The starting design is a 92-residue helical minibinder that rests its first and fourth helices against a UPF0033 domain-containing protein.

Target: MKVEVCEVGLGRYKLEILGLPCPYPTLYTIKTLEEIREGEVLEVIFDNQPSTKTIQEAVIKRGHEVLSVERLNEALWRIVIKKTSPRK

Starting binder: SGFFDFFEAFMQFFEIVRNGQKINDEQLYKFVKKIVDAFFENTDSKNKDKILKKIAKKAEKFVKKVKKVDDEQADEAFIEFFEDVLDIILDN

In silico complex, binder last:
């Protein structure tokens, strides 16, 4: 299992969540989005298929923008998120 | 940092619930107090009590719900609970 965050460009971060079931990929995505600044971009890479739905629902509910959803291969998905919500 | 402390406390609470252990009033209080202390150390006691009651209410709702649902619904309930607590923190 692996949970790792790294900066991959100016204001662009990559979160990898591998070998973990729901709800872990969604919880780590929410946590990481709180730690980055408005306007920054987070790439979330994970290997848990049900999390494709729960991540999107959670980030949209929180006011962020889903820029893309992509299946990278048989085992991996990528969701790209822009942090766009100031706190209410 | 307070947010890191919150996330760690939340994950510890999740592990207890996921492993099917009973949550007594003392454990629930310790969990909620740890969250309030992490974020509201400099907040007066009246406002702390108000926030503590809001979070405790969400925790009680979550514990009751996970007893009634299957594993998939429990995961969704846990995400909802995490978001509910986070919203209380951000609103205060």

On binder helix 1, Phe7, Met11 and Phe14 cover the target's Pro23, Tyr24, Leu27 and Tyr28. On helix 4, Ile79 and Phe82 extend this largely hydrophobic contact, while Glu83 and Asp87 pair with target Lys61 and Arg62. All structures and binding outcomes here are computed rather than measured. Each trial makes substitutions in the reference, the best binder so far.

## Trial 1: Glu76 and Leu90

Q: Is the variant with glutamate 76 to lysine and leucine 90 to arginine predicted to bind better?

A: No, it is predicted comparable, so the reference stays. On helix 4, position 76 makes no lasting contact either way. Position 90 trades packing against target Arg87 for a salt bridge to target Glu34, possibly offset by repulsion from target Arg62.

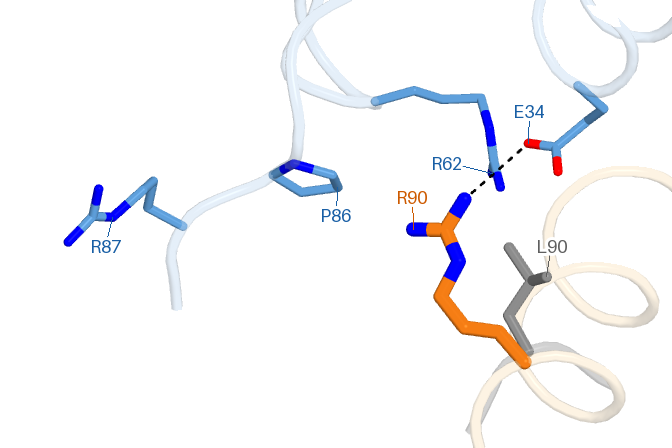
Leucine 90 to arginine, old side chain gray and new orange, with target Glu34, Arg62, Pro86 and Arg87 in blue. Each close-up shows one of several predicted models, with close polar atoms joined by dashes; the text follows the consensus of the predictions, so the two can differ.

## Trial 2: Asp75

Q: Will the target be bound less tightly after aspartate 75 to phenylalanine?

A: Yes, far less tightly, by prediction. Asp75 on helix 4 sits against target Cys22 and Pro23. A bulky ring may not fit beside that loop, though the variant cannot be reliably placed.

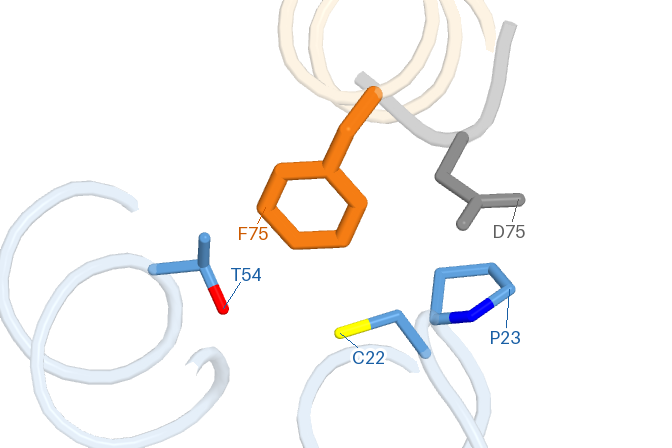
Aspartate 75 to phenylalanine, with target Cys22, Pro23 and Thr54.

## Trial 3: Phe7 and Phe82

Q: Do phenylalanine 7 to tryptophan and phenylalanine 82 to isoleucine reduce affinity?

A: Yes, predicted affinity drops sharply. Both original rings touch target Leu27, and no dependable binding arrangement emerges without them. Enlarging one and shrinking the other may spoil a close fit.

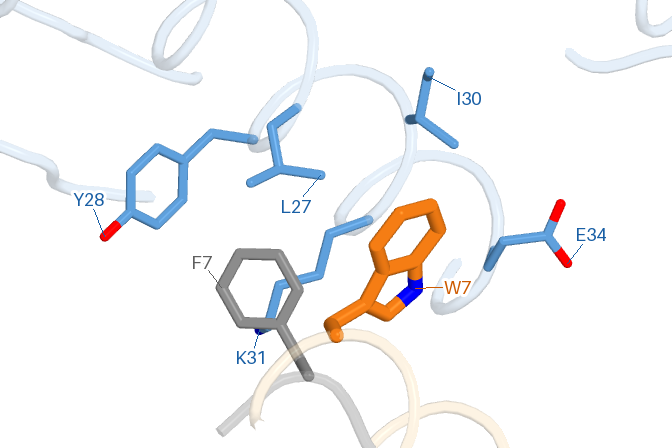
Phenylalanine 7 to tryptophan, with target Leu27, Tyr28 and Lys31.

## Trial 4: Phe4

Q: Which binds more strongly, the phenylalanine 4 to aspartate variant or the reference?

A: The variant is predicted stronger and becomes the reference. Phe4 on helix 1 has no stable target contact, whereas Asp4 forms a salt bridge with target Lys31. That attraction apparently outweighs the like charge of nearby target Glu35.

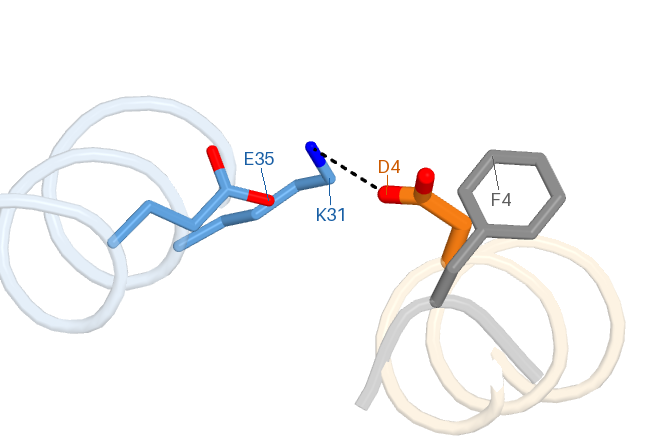
Phenylalanine 4 to aspartate, with target Lys31 and Glu35.

## Trial 5: Phe3 and Phe7

Q: How does binding shift, if at all, with phenylalanine 3 to asparagine and phenylalanine 7 to aspartate?

A: Predicted binding shifts steeply downward. Phe3 on helix 1 covers target Lys31, Glu34 and Glu35, a patch Asn3 only grazes. Asp7 takes over Asp4's salt bridge, and positions 7 and 11 both lose target Leu27. Lost hydrophobic packing is the likely cost.

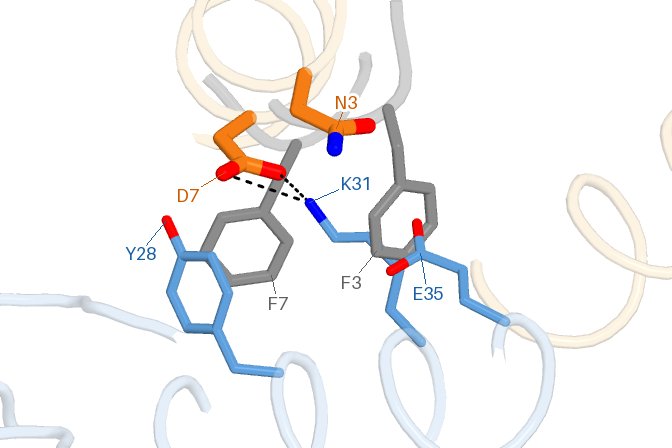
Phenylalanine 3 to asparagine and phenylalanine 7 to aspartate, with target Tyr28, Lys31 and Glu35, the old binder overlaid on the new pose.

## Trial 6: Phe7 and Phe82

Q: How does predicted affinity change with phenylalanine 7 to aspartate and phenylalanine 82 to leucine?

A: It falls heavily, and the binder's placement becomes uncertain. A charge and a smaller side chain probably cannot replace two rings around target Leu27.

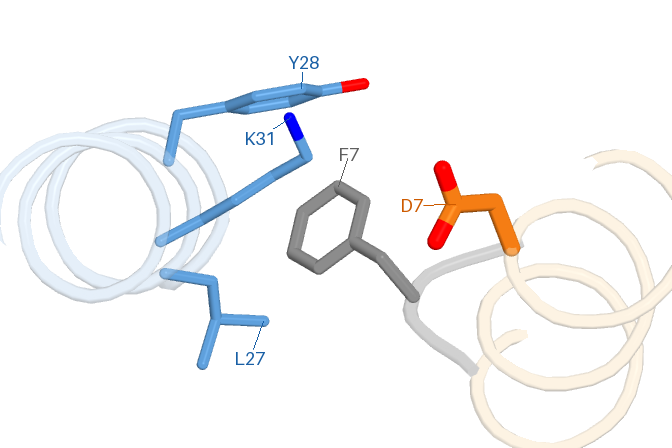
Phenylalanine 7 to aspartate, overlaid on the earlier pose, with target Leu27, Tyr28 and Lys31.

## Trial 7: Phe3 and Phe31

Q: Do phenylalanine 3 to methionine and phenylalanine 31 to histidine make a better binder?

A: Yes, it is predicted better, and both substitutions join the reference. Flexible Met3 keeps target Lys31 and Glu35 but gives up target Glu34, which binder Leu90 now reaches. Position 31, on binder helix 2, has no steady contact before or after. Neither substitution can be credited alone.

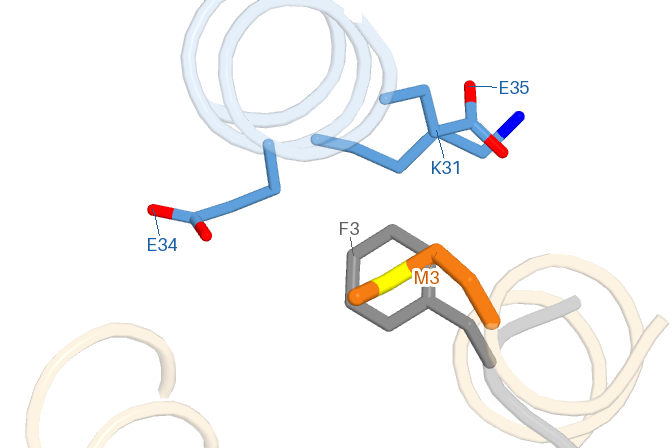
Phenylalanine 3 to methionine, with target Lys31, Glu34 and Glu35.

## Trial 8: Phe82

Q: Will the target be held less tightly after phenylalanine 82 to arginine?

A: Yes, modelled binding is much weaker. Phe82 lies against target Leu27 and Ile30, while the variant finds no convincing placement. Those nonpolar side chains probably offer nothing to compensate a buried charge.

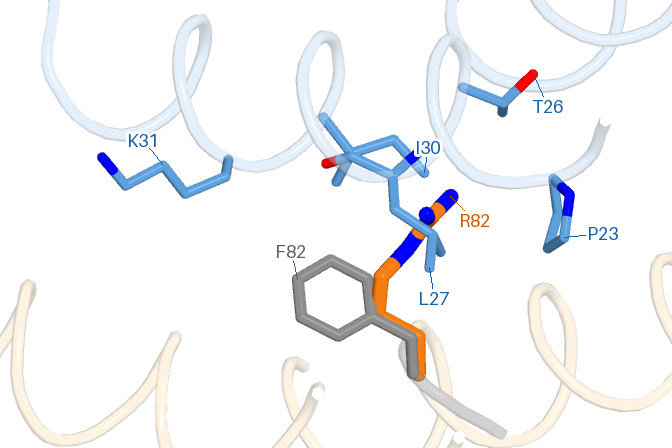
Phenylalanine 82 to arginine, overlaid on the earlier pose, with target Thr26, Leu27 and Ile30.

## Trial 9: Phe7 and Glu80

Q: Do phenylalanine 7 to leucine and glutamate 80 to glutamine lower affinity?

A: Yes, computed affinity decreases greatly. Leu7 keeps target Tyr28 and Lys31, but it and binder Met11 lose target Leu27. On helix 4, Gln80 gains a hydrogen bond to target Lys61, while Glu83 loses its salt bridge to target Arg62. Leucine may lack the ring's reach, though either substitution could contribute.

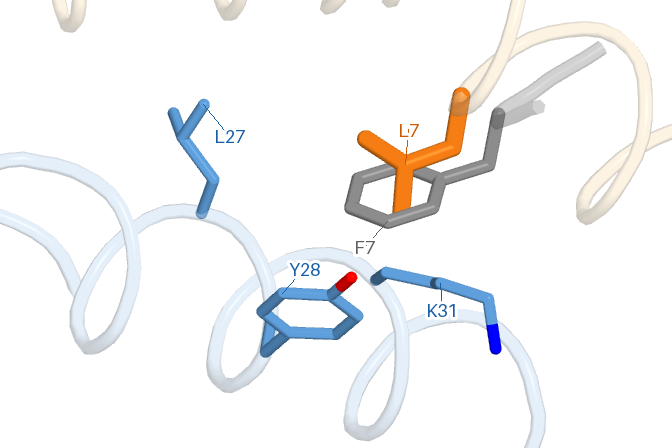
Phenylalanine 7 to leucine, with target Leu27, Tyr28 and Lys31.

## Trial 10: Leu90

Q: How does leucine 90 to lysine rank against the reference?

A: They look equivalent in the prediction, so leucine stays. Lysine keeps the packing against target Glu34 and adds a salt bridge, perhaps worth little where water competes for both charges.

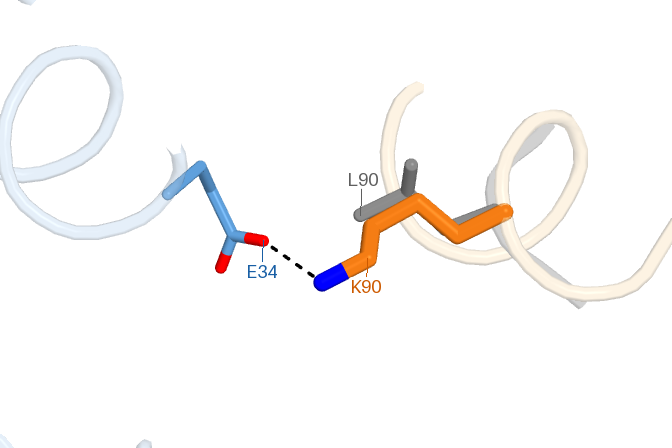
Leucine 90 to lysine, with target Glu34.

## Trial 11: Met11

Q: Can you tell me how binding shifts with methionine 11 to valine?

A: Predicted binding hardly shifts, and methionine stays. The shorter valine keeps target Tyr24 but loses target Leu27, suggesting that this particular contact is dispensable.

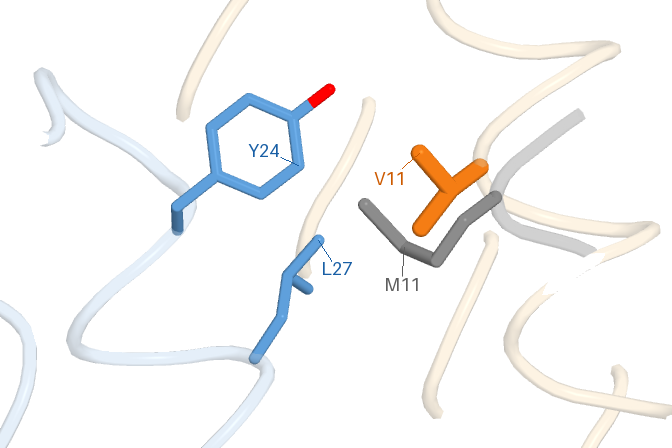
Methionine 11 to valine, with target Tyr24 and Leu27.

## Trial 12: Glu26

Q: What happens to predicted affinity with glutamate 26 to lysine?

A: It holds steady, leaving the reference unchanged. Neither side chain engages the target from helix 2, which probably explains why reversing the charge matters little.

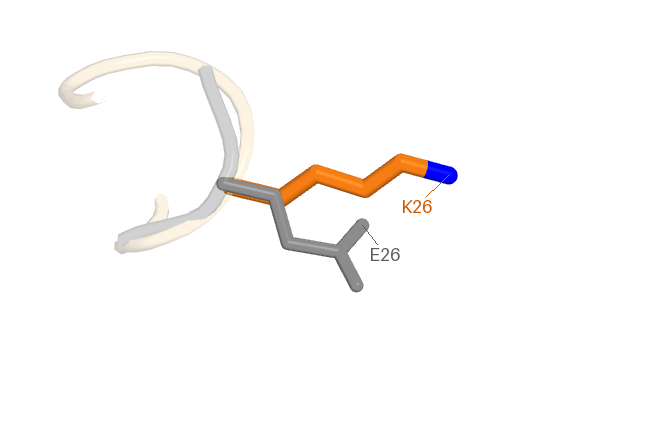
Glutamate 26 to lysine, with no target residue near enough to draw.

## Trial 13: Asp91

Q: Is the aspartate 91 to glutamate variant the better binder?

A: No, it is predicted comparable and is not kept. Asp91, at the end of helix 4, only brushes target Arg87, so little seems lost when glutamate makes no lasting contact.

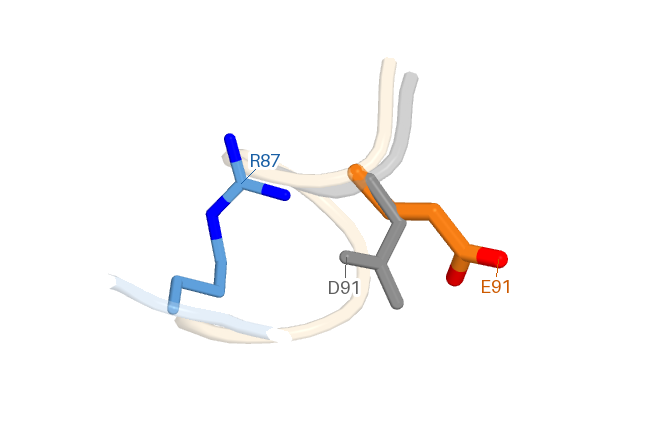
Aspartate 91 to glutamate, with target Arg87.

## Trial 14: Phe14 and Leu86

Q: Will binding loosen after phenylalanine 14 to lysine and leucine 86 to tyrosine?

A: Yes, it is predicted to loosen greatly. Lys14 keeps target Pro23 but loses target Tyr24, while position 86 on helix 4 still touches target Glu34. Binder Asp4's salt bridge also disappears. Losing the aromatic pairing may matter, but so may tyrosine's extra bulk.

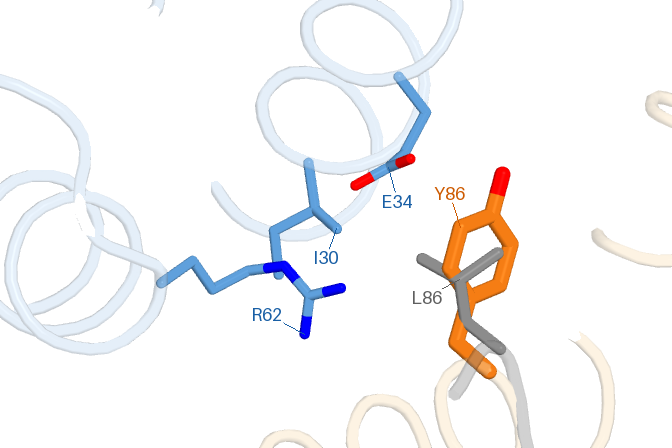
Leucine 86 to tyrosine, with target Ile30, Glu34 and Arg62.

## Trial 15: Met3

Q: Does methionine 3 to glutamate reduce affinity?

A: Yes, expected affinity drops steeply. Packing against target Lys31 and Glu35 gives way to a negative charge beside that same glutamate, making repulsion a likely cause. Binder Leu86 and Leu90 also lose target Glu34.

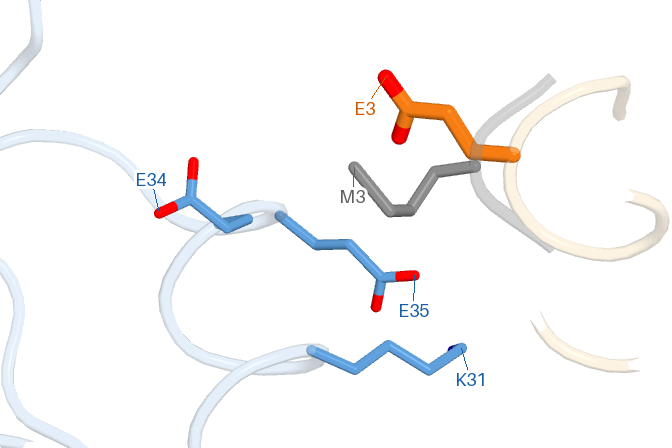
Methionine 3 to glutamate, with target Lys31, Glu34 and Glu35.

## Trial 16: Asp75 and Val85

Q: Which binds more strongly, the reference or a variant with aspartate 75 to alanine and valine 85 to alanine?

A: The reference is predicted stronger. Ala75 still touches target Cys22 and Pro23, and position 85 has no steady contact either way. Elsewhere on helix 4, Glu83 and Leu90 lose packing while Phe78 gains some. The contacts leave the cause unclear.

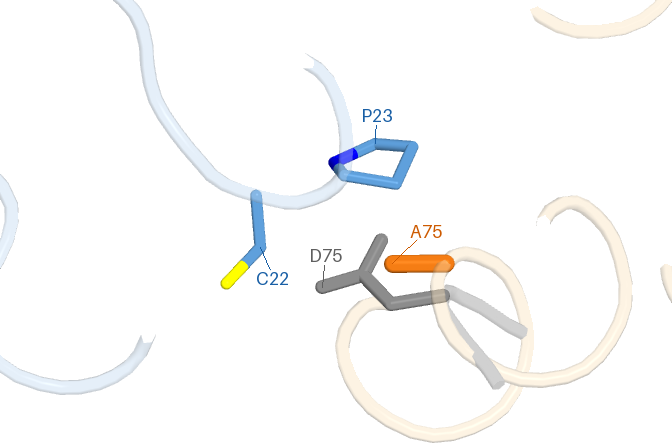
Aspartate 75 to alanine, with target Cys22 and Pro23.

## Trial 17: Phe14 and Ile79

Q: How, if at all, does binding shift with phenylalanine 14 to methionine and isoleucine 79 to tyrosine?

A: Modelled binding shifts far downward. Both original residues touch target Pro23, and the variant has no trustworthy bound structure. Removing one ring and adding another may disturb the fit around that proline.

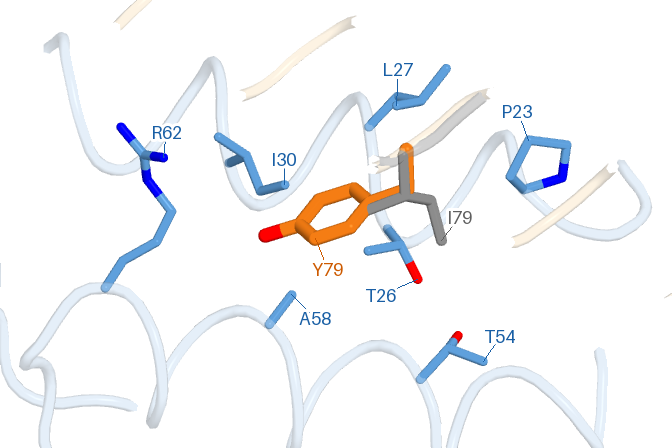
Isoleucine 79 to tyrosine, overlaid on the earlier pose, with target Pro23, Thr26 and Ile30.

## What the target wants

The best design comes from trial 7 and carries phenylalanine 3 to methionine, phenylalanine 4 to aspartate and phenylalanine 31 to histidine. It is predicted to bind far better than the start, with a confidently modelled interface.

Final binder: SGMDDFFEAFMQFFEIVRNGQKINDEQLYKHVKKIVDAFFENTDSKNKDKILKKIAKKAEKFVKKVKKVDDEQADEAFIEFFEDVLDIILDN

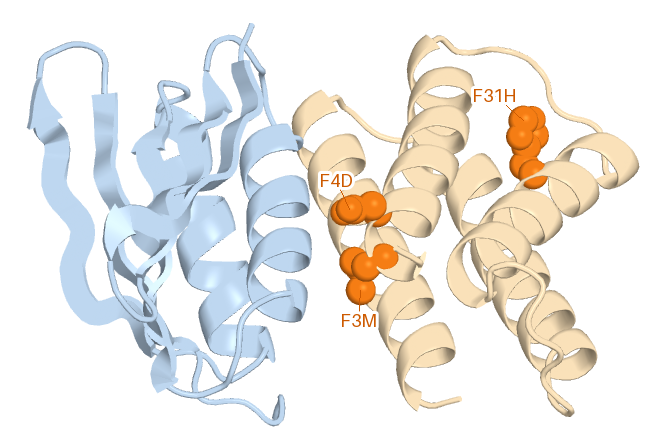
The final complex, target pale blue and binder pale orange, with side chains changed from the start as orange spheres.

The predictions favor a hydrophobic center over target Pro23, Tyr24, Leu27 and Ile30, supplied by binder Phe7, Phe14, Ile79 and Phe82, although only Phe82 is tested alone. Around it, they favor acids at binder positions 4, 83 and 87 facing target Lys31, Lys61 and Arg62, a nonpolar side chain such as methionine at position 3, and the compact aspartate at 75.

Binder positions 11, 26, 76, 90 and 91 tolerate the substitutions tried, without gain. The predictions argue against charge in the hydrophobic center, resizing its side chains, an acid at position 3 and a bulky ring at 75.